Side-chain swaps in a minibinder for an archaeal methyltransferase

The target is an archaeal methylated-DNA--[protein]-cysteine S-methyltransferase.

Target sequence: MKSSGWKKHRLKVEKMVNDANSLFELPCGILLATASEKGLKRLIFLSPEEQTKWKRLLVFSRPTLLQKGILSSVDKWLSQFIEKKELPDVKLDLQGTDFQKDVWMALNSTIVGETISYGDLAKKAGHEGASRAVGTAMAANPVTVIVPCHRVLKSGGDLGDYSGFGGVITKQWLLKHEAIK

Starting binder sequence: MSYEEREQAWLRDAADIFEERYYRILDEEGEVTDEEVYQLLEDALKELAPEYGFGEAEAKIHGRLIGDSFIDFIN

Predicted complex (target, then binder):
Amino acid sequence: MKSSGWKKHRLKVEKMVNDANSLFELPCGILLATASEKGLKRLIFLSPEEQTKWKRLLVFSRPTLLQKGILSSVDKWLSQFIEKKELPDVKLDLQGTDFQKDVWMALNSTIVGETISYGDLAKKAGHEGASRAVGTAMAANPVTVIVPCHRVLKSGGDLGDYSGFGGVITKQWLLKHEAIK
Amino acid sequence: MSYEEREQAWLRDAADIFEERYYRILDEEGEVTDEEVYQLLEDALKELAPEYGFGEAEAKIHGRLIGDSFIDFIN
């Protein structure tokens, strides 16, 4: 009889093998992209230690044609973001609660160079008055940069926190990059 | 085919062999030890190495490095 620990390890390995993983670069850091056949599940900044680990784990990534298409769209999006060109669509497969998805979709409707307060984001997401819960949902953002949690500021313009590797420095880079035409 | 392309093909094909063997032992015995992970990776790499133009030294190095990352990931 297999223990629950066994099942957890088996599921972890299956998830790594069944999703497609790839590394991408921005001037502000290295990103891990994870795609299902439905869309992009994850886009996160990695620490140097995580980068080394994922470079080795990529040998287990066997993207299907659908997953290759999704990762190709991420590559194009990031290239056009760097070059300040029109941003193409990237199909997303966001994993989260209905509340989290409302917040992330509201973020996705903001415009490059725009900023928004936590309170205004809560209102835009259909959850007026839920500013603290919005902050938690932003910290859980699985697809950073493309779902632009870096655009959210505290009232008065204070940057607040940034959950991605690099912290406030990465957030500042993204905001500065978006502000330059 | 460039050296990098040949190396990546080798590592990916070995990962397929490793994956099949890893799951087989996991299903049959209920566990795969860290030592078994390293050995399965090294064995798969060694078996394919001549076909891709690599040797046992490279297989040992890559088996260790990939094994380290795999074990860290699953734990």

Every structure and binding outcome described here is a computational prediction, and none is a measurement.

What does Y23K/I66P do, given that the binder's Tyr23, in helix 1, touches target Arg10, Val13 and Glu14, and its Ile66, in helix 3, touches target Val59 and Phe60? Predicted binding is greatly reduced, and the starting design remains the parent sequence. The mutant cannot be placed reliably on the target. Proline may disrupt helix 3, and lysine may be repelled by target Arg10, but the two effects cannot be separated.

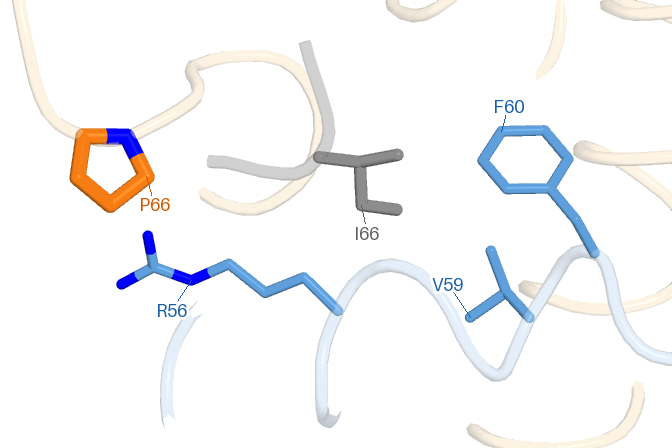
I66P is overlaid on the earlier pose near target Arg56, Val59 and Phe60, with the old side chain gray, the new one orange and target residues blue. The close-ups each come from a single predicted structure, whose polar contacts are dashed; only those that persist from model to model count as bonds in the text.

How about E20K/G30A, where the binder's Glu20, in helix 1, has no lasting target contact and its loop residue Gly30 only grazes target Trp6? The pair is expected to help, and this mutant becomes the parent sequence. Lys20 also lacks a steady partner, while Ala30 rests against target Lys2 and Trp6. The added methyl group could be responsible, but so could the change in charge.

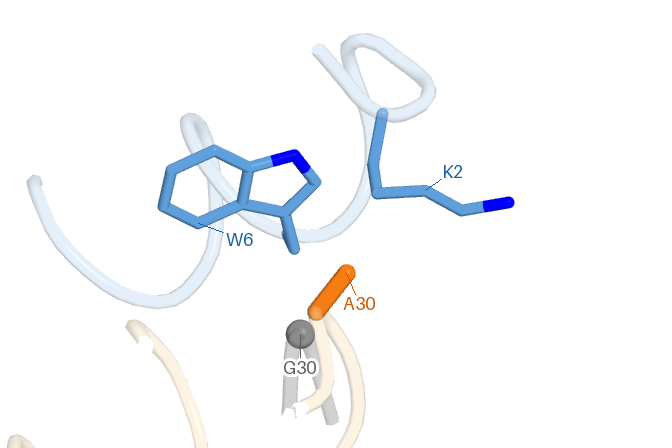
G30A is shown with target Lys2 and Trp6.

The binder's Ala15, in helix 1, lies against target Val59 and Phe60, so what follows from A15N? The swap is computed to be strongly unfavorable, and no dependable binding arrangement emerges. Asparagine is larger and polar, and probably fits poorly against nonpolar side chains that offer its amide no hydrogen bonds.

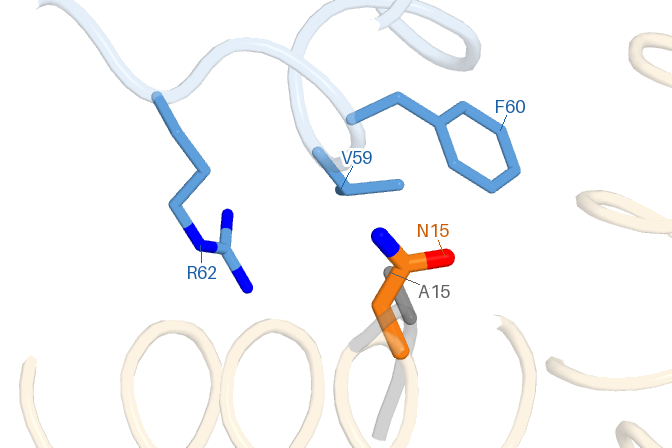
A15N is shown with target Val59, Phe60 and Arg62.

What happens when L26V shortens the binder's Leu26, a helix 1 residue touching target Trp6 and Arg10? Predicted binding is essentially unchanged, and the parent sequence stays. Val26 keeps target Arg10 but loses Trp6. Meanwhile binder Glu29 reaches that tryptophan and binder Asn75 forms a hydrogen bond to target His9, which may offset the loss.

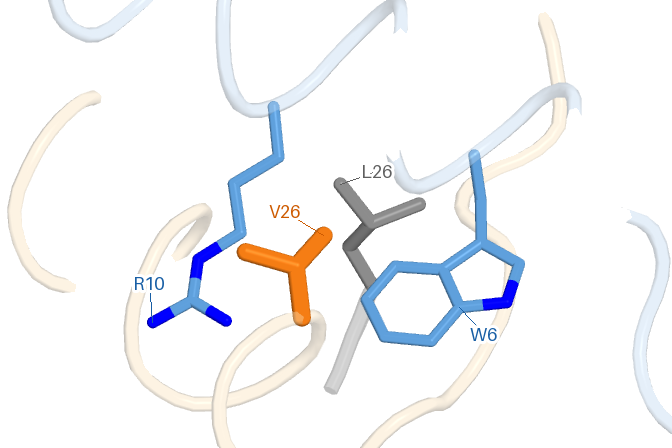
L26V appears beside target Trp6 and Arg10.

In helix 3, the binder's Asp72 leans on target Lys53 and forms a salt bridge with it, so how does D72P fare? It is expected to reduce affinity sharply. Pro72 makes no sustained contact, and binder Ile74 stops resting against target His9. Beyond removing a charge pair, proline lacks the backbone amide hydrogen that a helix uses, so it may also distort the end of the binder.

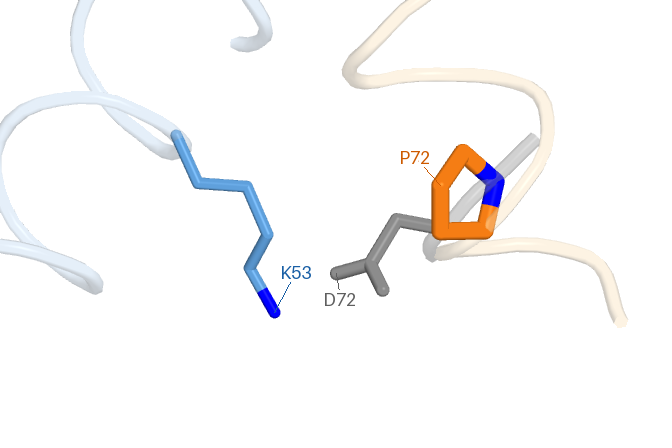
D72P is drawn with target Lys53.

Next door, the binder's Phe73 nestles among target Lys12, Met16, Trp54 and Leu57, and its backbone hydrogen-bonds to that lysine. What should we expect from F73V? Predicted binding is reduced. Val73 touches target Met16, Lys53 and Leu57 but no longer Lys12 or Trp54. Binder Ile74 gains contact with target Val13 while losing its backbone hydrogen bond to target His9, and binder Ile66 parts from target Val59. Valine seems too small to fill the space the ring occupies.

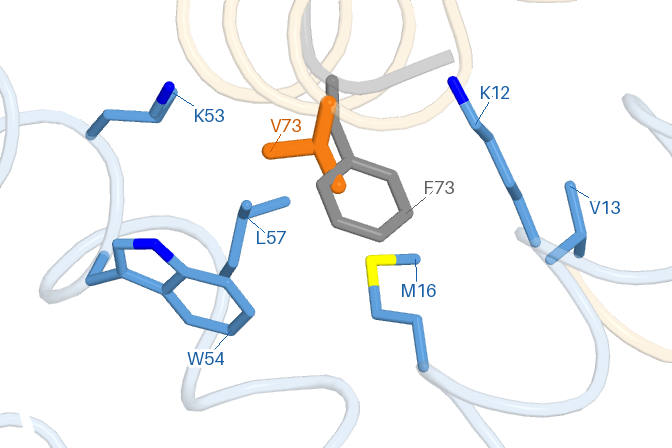
F73V is shown among target Lys12, Val13, Met16, Lys53, Trp54 and Leu57.

And Y22L/F73P, which changes that same phenylalanine along with the binder's Tyr22, a helix 1 neighbor of target Val13? This combination is expected to hurt badly. The prediction settles on no trustworthy complex. Both aromatic rings are gone and a proline enters helix 3, so there are several plausible causes and neither swap can be singled out.

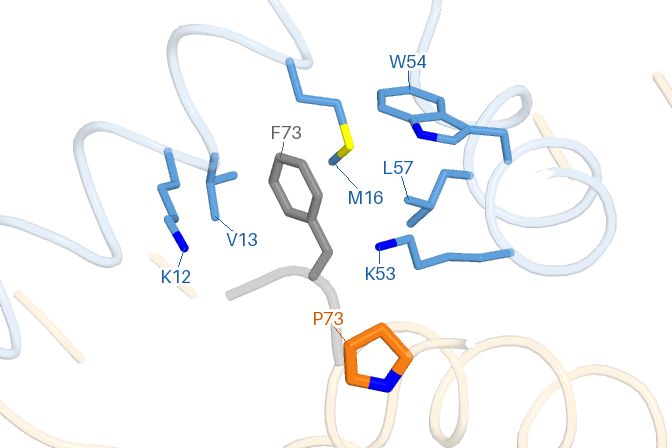
F73P is overlaid on the earlier pose among target Lys12, Val13, Met16, Lys53, Trp54 and Leu57.

Along helix 3, the binder's Leu65 touches target Arg56, and its Ser69 sits against target Lys53, Arg56 and Leu57. What comes of L65F/S69E? Predicted binding falls steeply, and the mutant's position on the target becomes uncertain. Glutamate might seem a natural partner for the nearby positive charges, but both swaps add bulk, and either could crowd the helix away from the target.

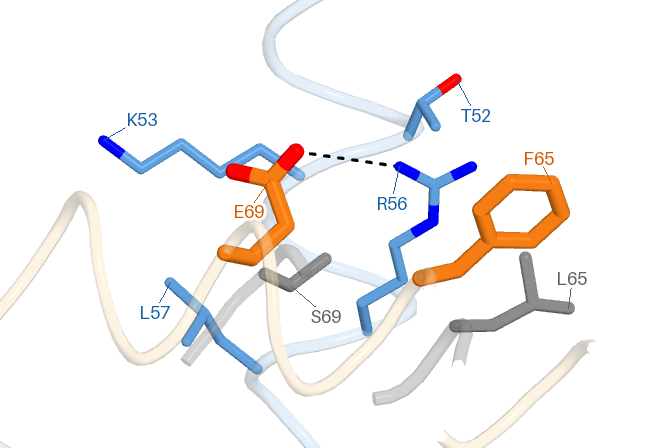
L65F/S69E is shown with target Thr52, Lys53, Arg56 and Leu57.

Returning to the binder's Ala15 and its target partners Val59 and Phe60, what does A15V bring? The swap is computed to be unfavorable, though less so than asparagine. Val15 keeps both partners, but binder Ile74 no longer lies against target His9. Taken together, the two mutants suggest a tight spot where extra bulk is costly and polar bulk more so. Both replacements also favor a helix less than alanine does.

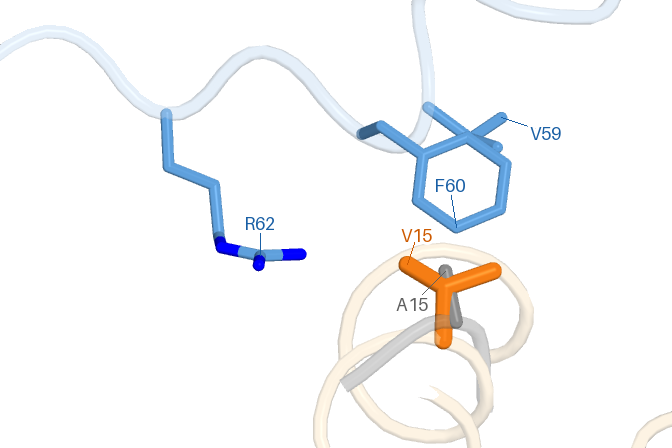
A15V appears with target Val59, Phe60 and Arg62.

What if the binder's Tyr22, which covers target Val13, changes alone in Y22D? A large loss of affinity is predicted, with no well-defined placement of the binder. A short, charged side chain is probably a poor substitute for a broad ring against valine, and aspartate may also weaken helix 1.

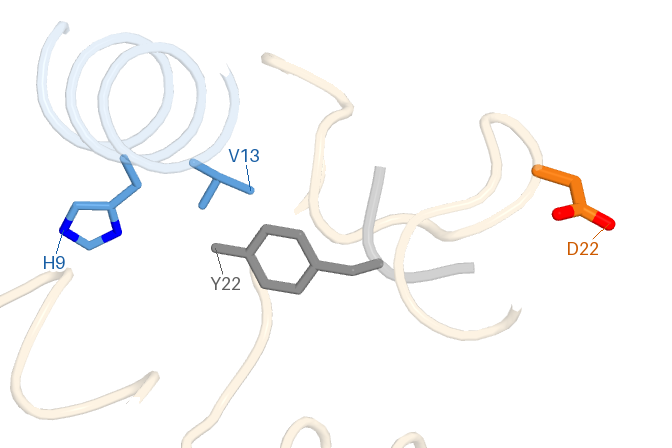
Y22D is overlaid on the earlier pose near target His9 and Val13.

The binder's Asp16, in helix 1, forms a salt bridge with Arg62 in a target loop, so what does one more methylene do in D16E? Predicted binding is improved, and the swap joins the parent sequence. Glu16 lies against target Arg62, although it does not retain the salt bridge. The contacts alone do not explain the gain, but glutamate's longer reach and greater preference for helices may contribute.

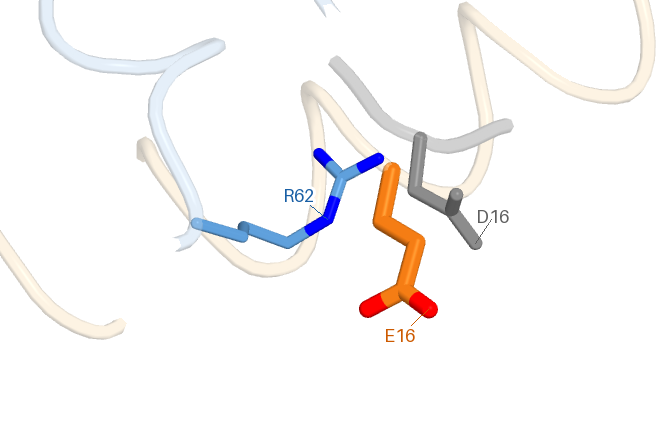
D16E is drawn beside target Arg62.

Farther along helix 1, the binder's Asp27 makes a salt bridge with target Arg10. Where does D27L leave us? Predicted binding is about the same, so the parent sequence keeps aspartate. Leu27 finds no regular partner, and binder Tyr23 loses touch with target Arg10. The salt bridge apparently adds little, perhaps because water competes for these charges, or leucine's helix preference makes up for it.

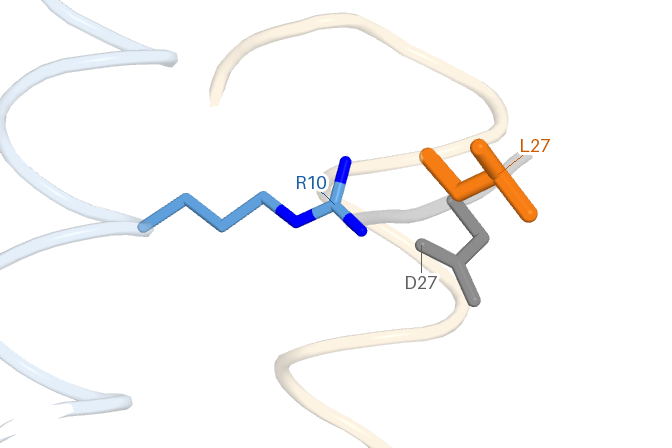
D27L is shown with target Arg10.

At the end of helix 3, the binder's Ile74 both touches target His9 and hydrogen-bonds to it through the backbone. What is the effect of I74N? It is expected to hurt considerably. Asn74 still touches the histidine, but the hydrogen bond is gone. A nonpolar side chain may help hold this end of the helix where its backbone can make that bond.

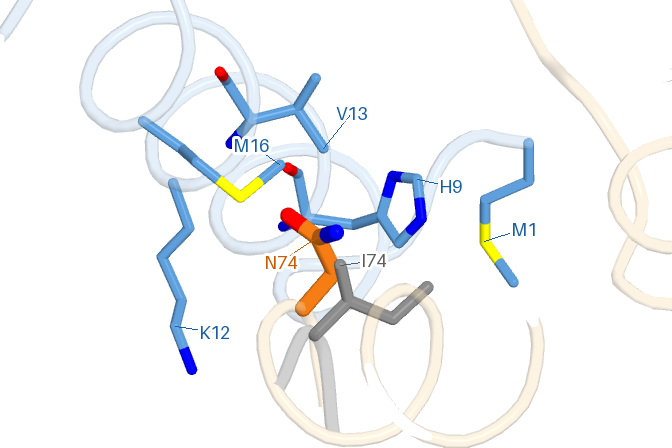
I74N is shown among target Met1, His9, Lys12, Val13 and Met16.

In the current parent sequence, binder Ala30 only brushes target Trp6, while binder Ser69 meets target Lys53, Arg56 and Leu57. How does A30G/S69A compare? It is expected to enhance affinity, and both swaps are carried forward, restoring the original glycine. Gly30 and Ala69 have the same partners as before. Alanine plausibly steadies helix 3 and suits target Leu57 better than a hydroxyl does, though its share cannot be separated from that of the loop swap.

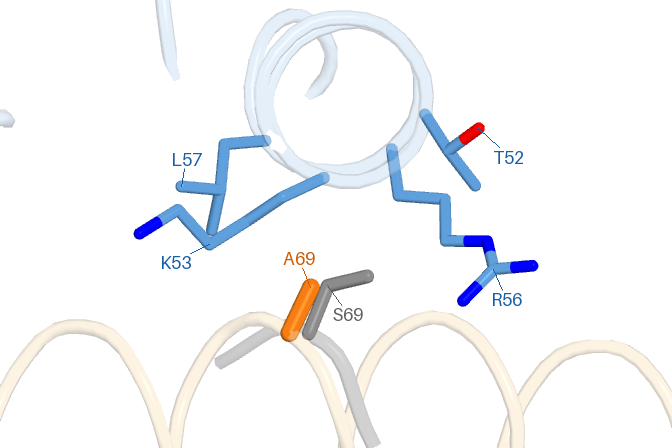
S69A appears with target Thr52, Lys53, Arg56 and Leu57.

The binder's Tyr23 lies across target Arg10, Val13 and Glu14 and hydrogen-bonds to the backbone of that glutamate. What happens when Y23F removes its hydroxyl? The swap is computed to be favorable, giving a new parent sequence. Phe23 keeps the same neighbors without the hydrogen bond, and binder Glu31 now reaches target Trp6. The ring probably does the useful work, while the hydroxyl's bond may not repay the cost of leaving water.

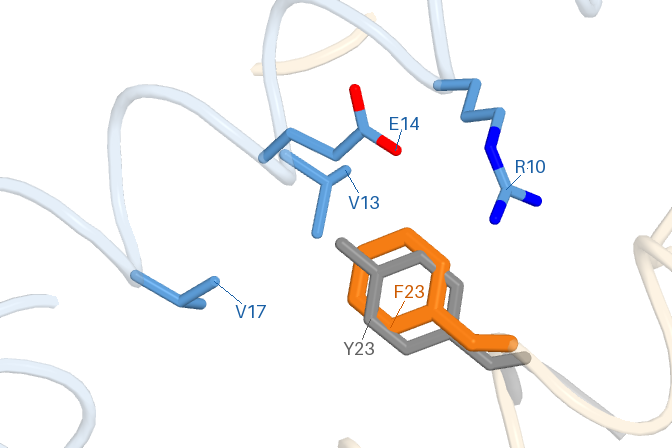
Y23F is drawn with target Arg10, Val13, Glu14 and Val17.

What about F23N/F73N, replacing both the binder's ring against target Arg10, Val13 and Glu14 and its ring among target Lys12, Met16, Trp54 and Leu57? Predicted binding is much reduced. The binder shifts, with Asn23 just skimming target Val13 and Asn73 touching only target Leu57. Binder Glu31 leaves target Trp6, and binder Ile74 loses its hydrogen bond to target His9. Small amides likely cannot replace so much nonpolar surface, although each swap's share is unknown.

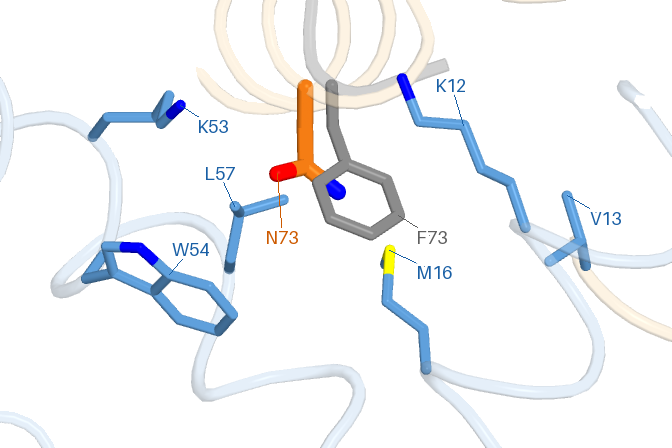
F73N is shown among target Lys12, Val13, Met16, Lys53, Trp54 and Leu57.

In helix 1, binder Leu11 touches target Val59 and binder Tyr22 touches target Val13, so how does L11F/Y22Q turn out? The pair is computed to be highly unfavorable. Both new residues keep those partners, and binder Leu26 gains target His9. However, binder Ile66 loses target Val59, and binder Ile74 loses its hydrogen bond to target His9. Either swap might subtly alter how the helices sit, but the contacts give no clear cause.

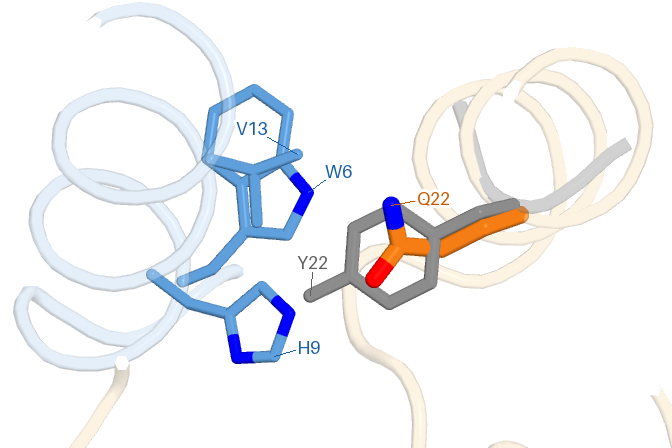
Y22Q appears with target Trp6, His9 and Val13.

The best design overall carries D16E/E20K/Y23F/S69A, and its predicted binding is greatly improved over the start, with a confidently modelled interface.

Final binder sequence: MSYEEREQAWLRDAAEIFEKRYFRILDEEGEVTDEEVYQLLEDALKELAPEYGFGEAEAKIHGRLIGDAFIDFIN

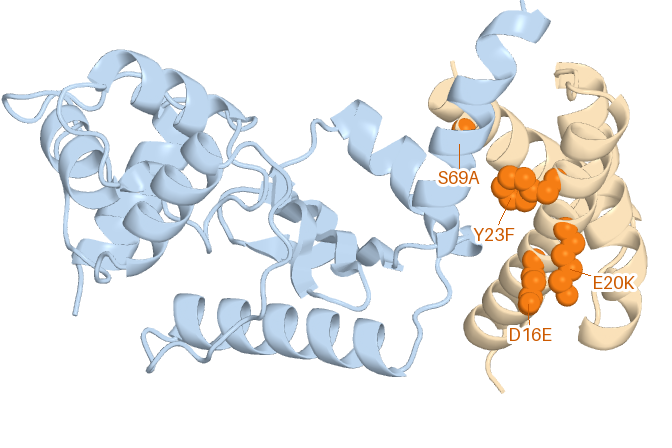
The whole final complex is shown with the target pale blue, the binder pale orange and the side chains that differ from the start as orange spheres.

So what does this target want from a binder? The predictions favor two helices covering a nonpolar surface formed by target Val13, Met16, Leu57, Val59 and Phe60. On the binder, single swaps support phenylalanine at 23 and 73, tyrosine over aspartate at 22, nonpolar isoleucine at 74 and a small alanine at 15. Alanine at 69 is also favored, though only as part of a pair. Binder Leu11, Phe18, Ile66 and Phe70 complete the modelled nonpolar face, but none is tested alone.

Around that face, the models place acidic binder residues beside the target's positive charges: Glu16 and Glu19 by target Arg62, and Asp72 by target Lys53. Binder positions 26 and 27 appear more forgiving. The predictions argue against proline in helix 3, added bulk at 15 or at 65 and 69 together, and small or polar replacements for the binder's aromatic contacts and Ile74.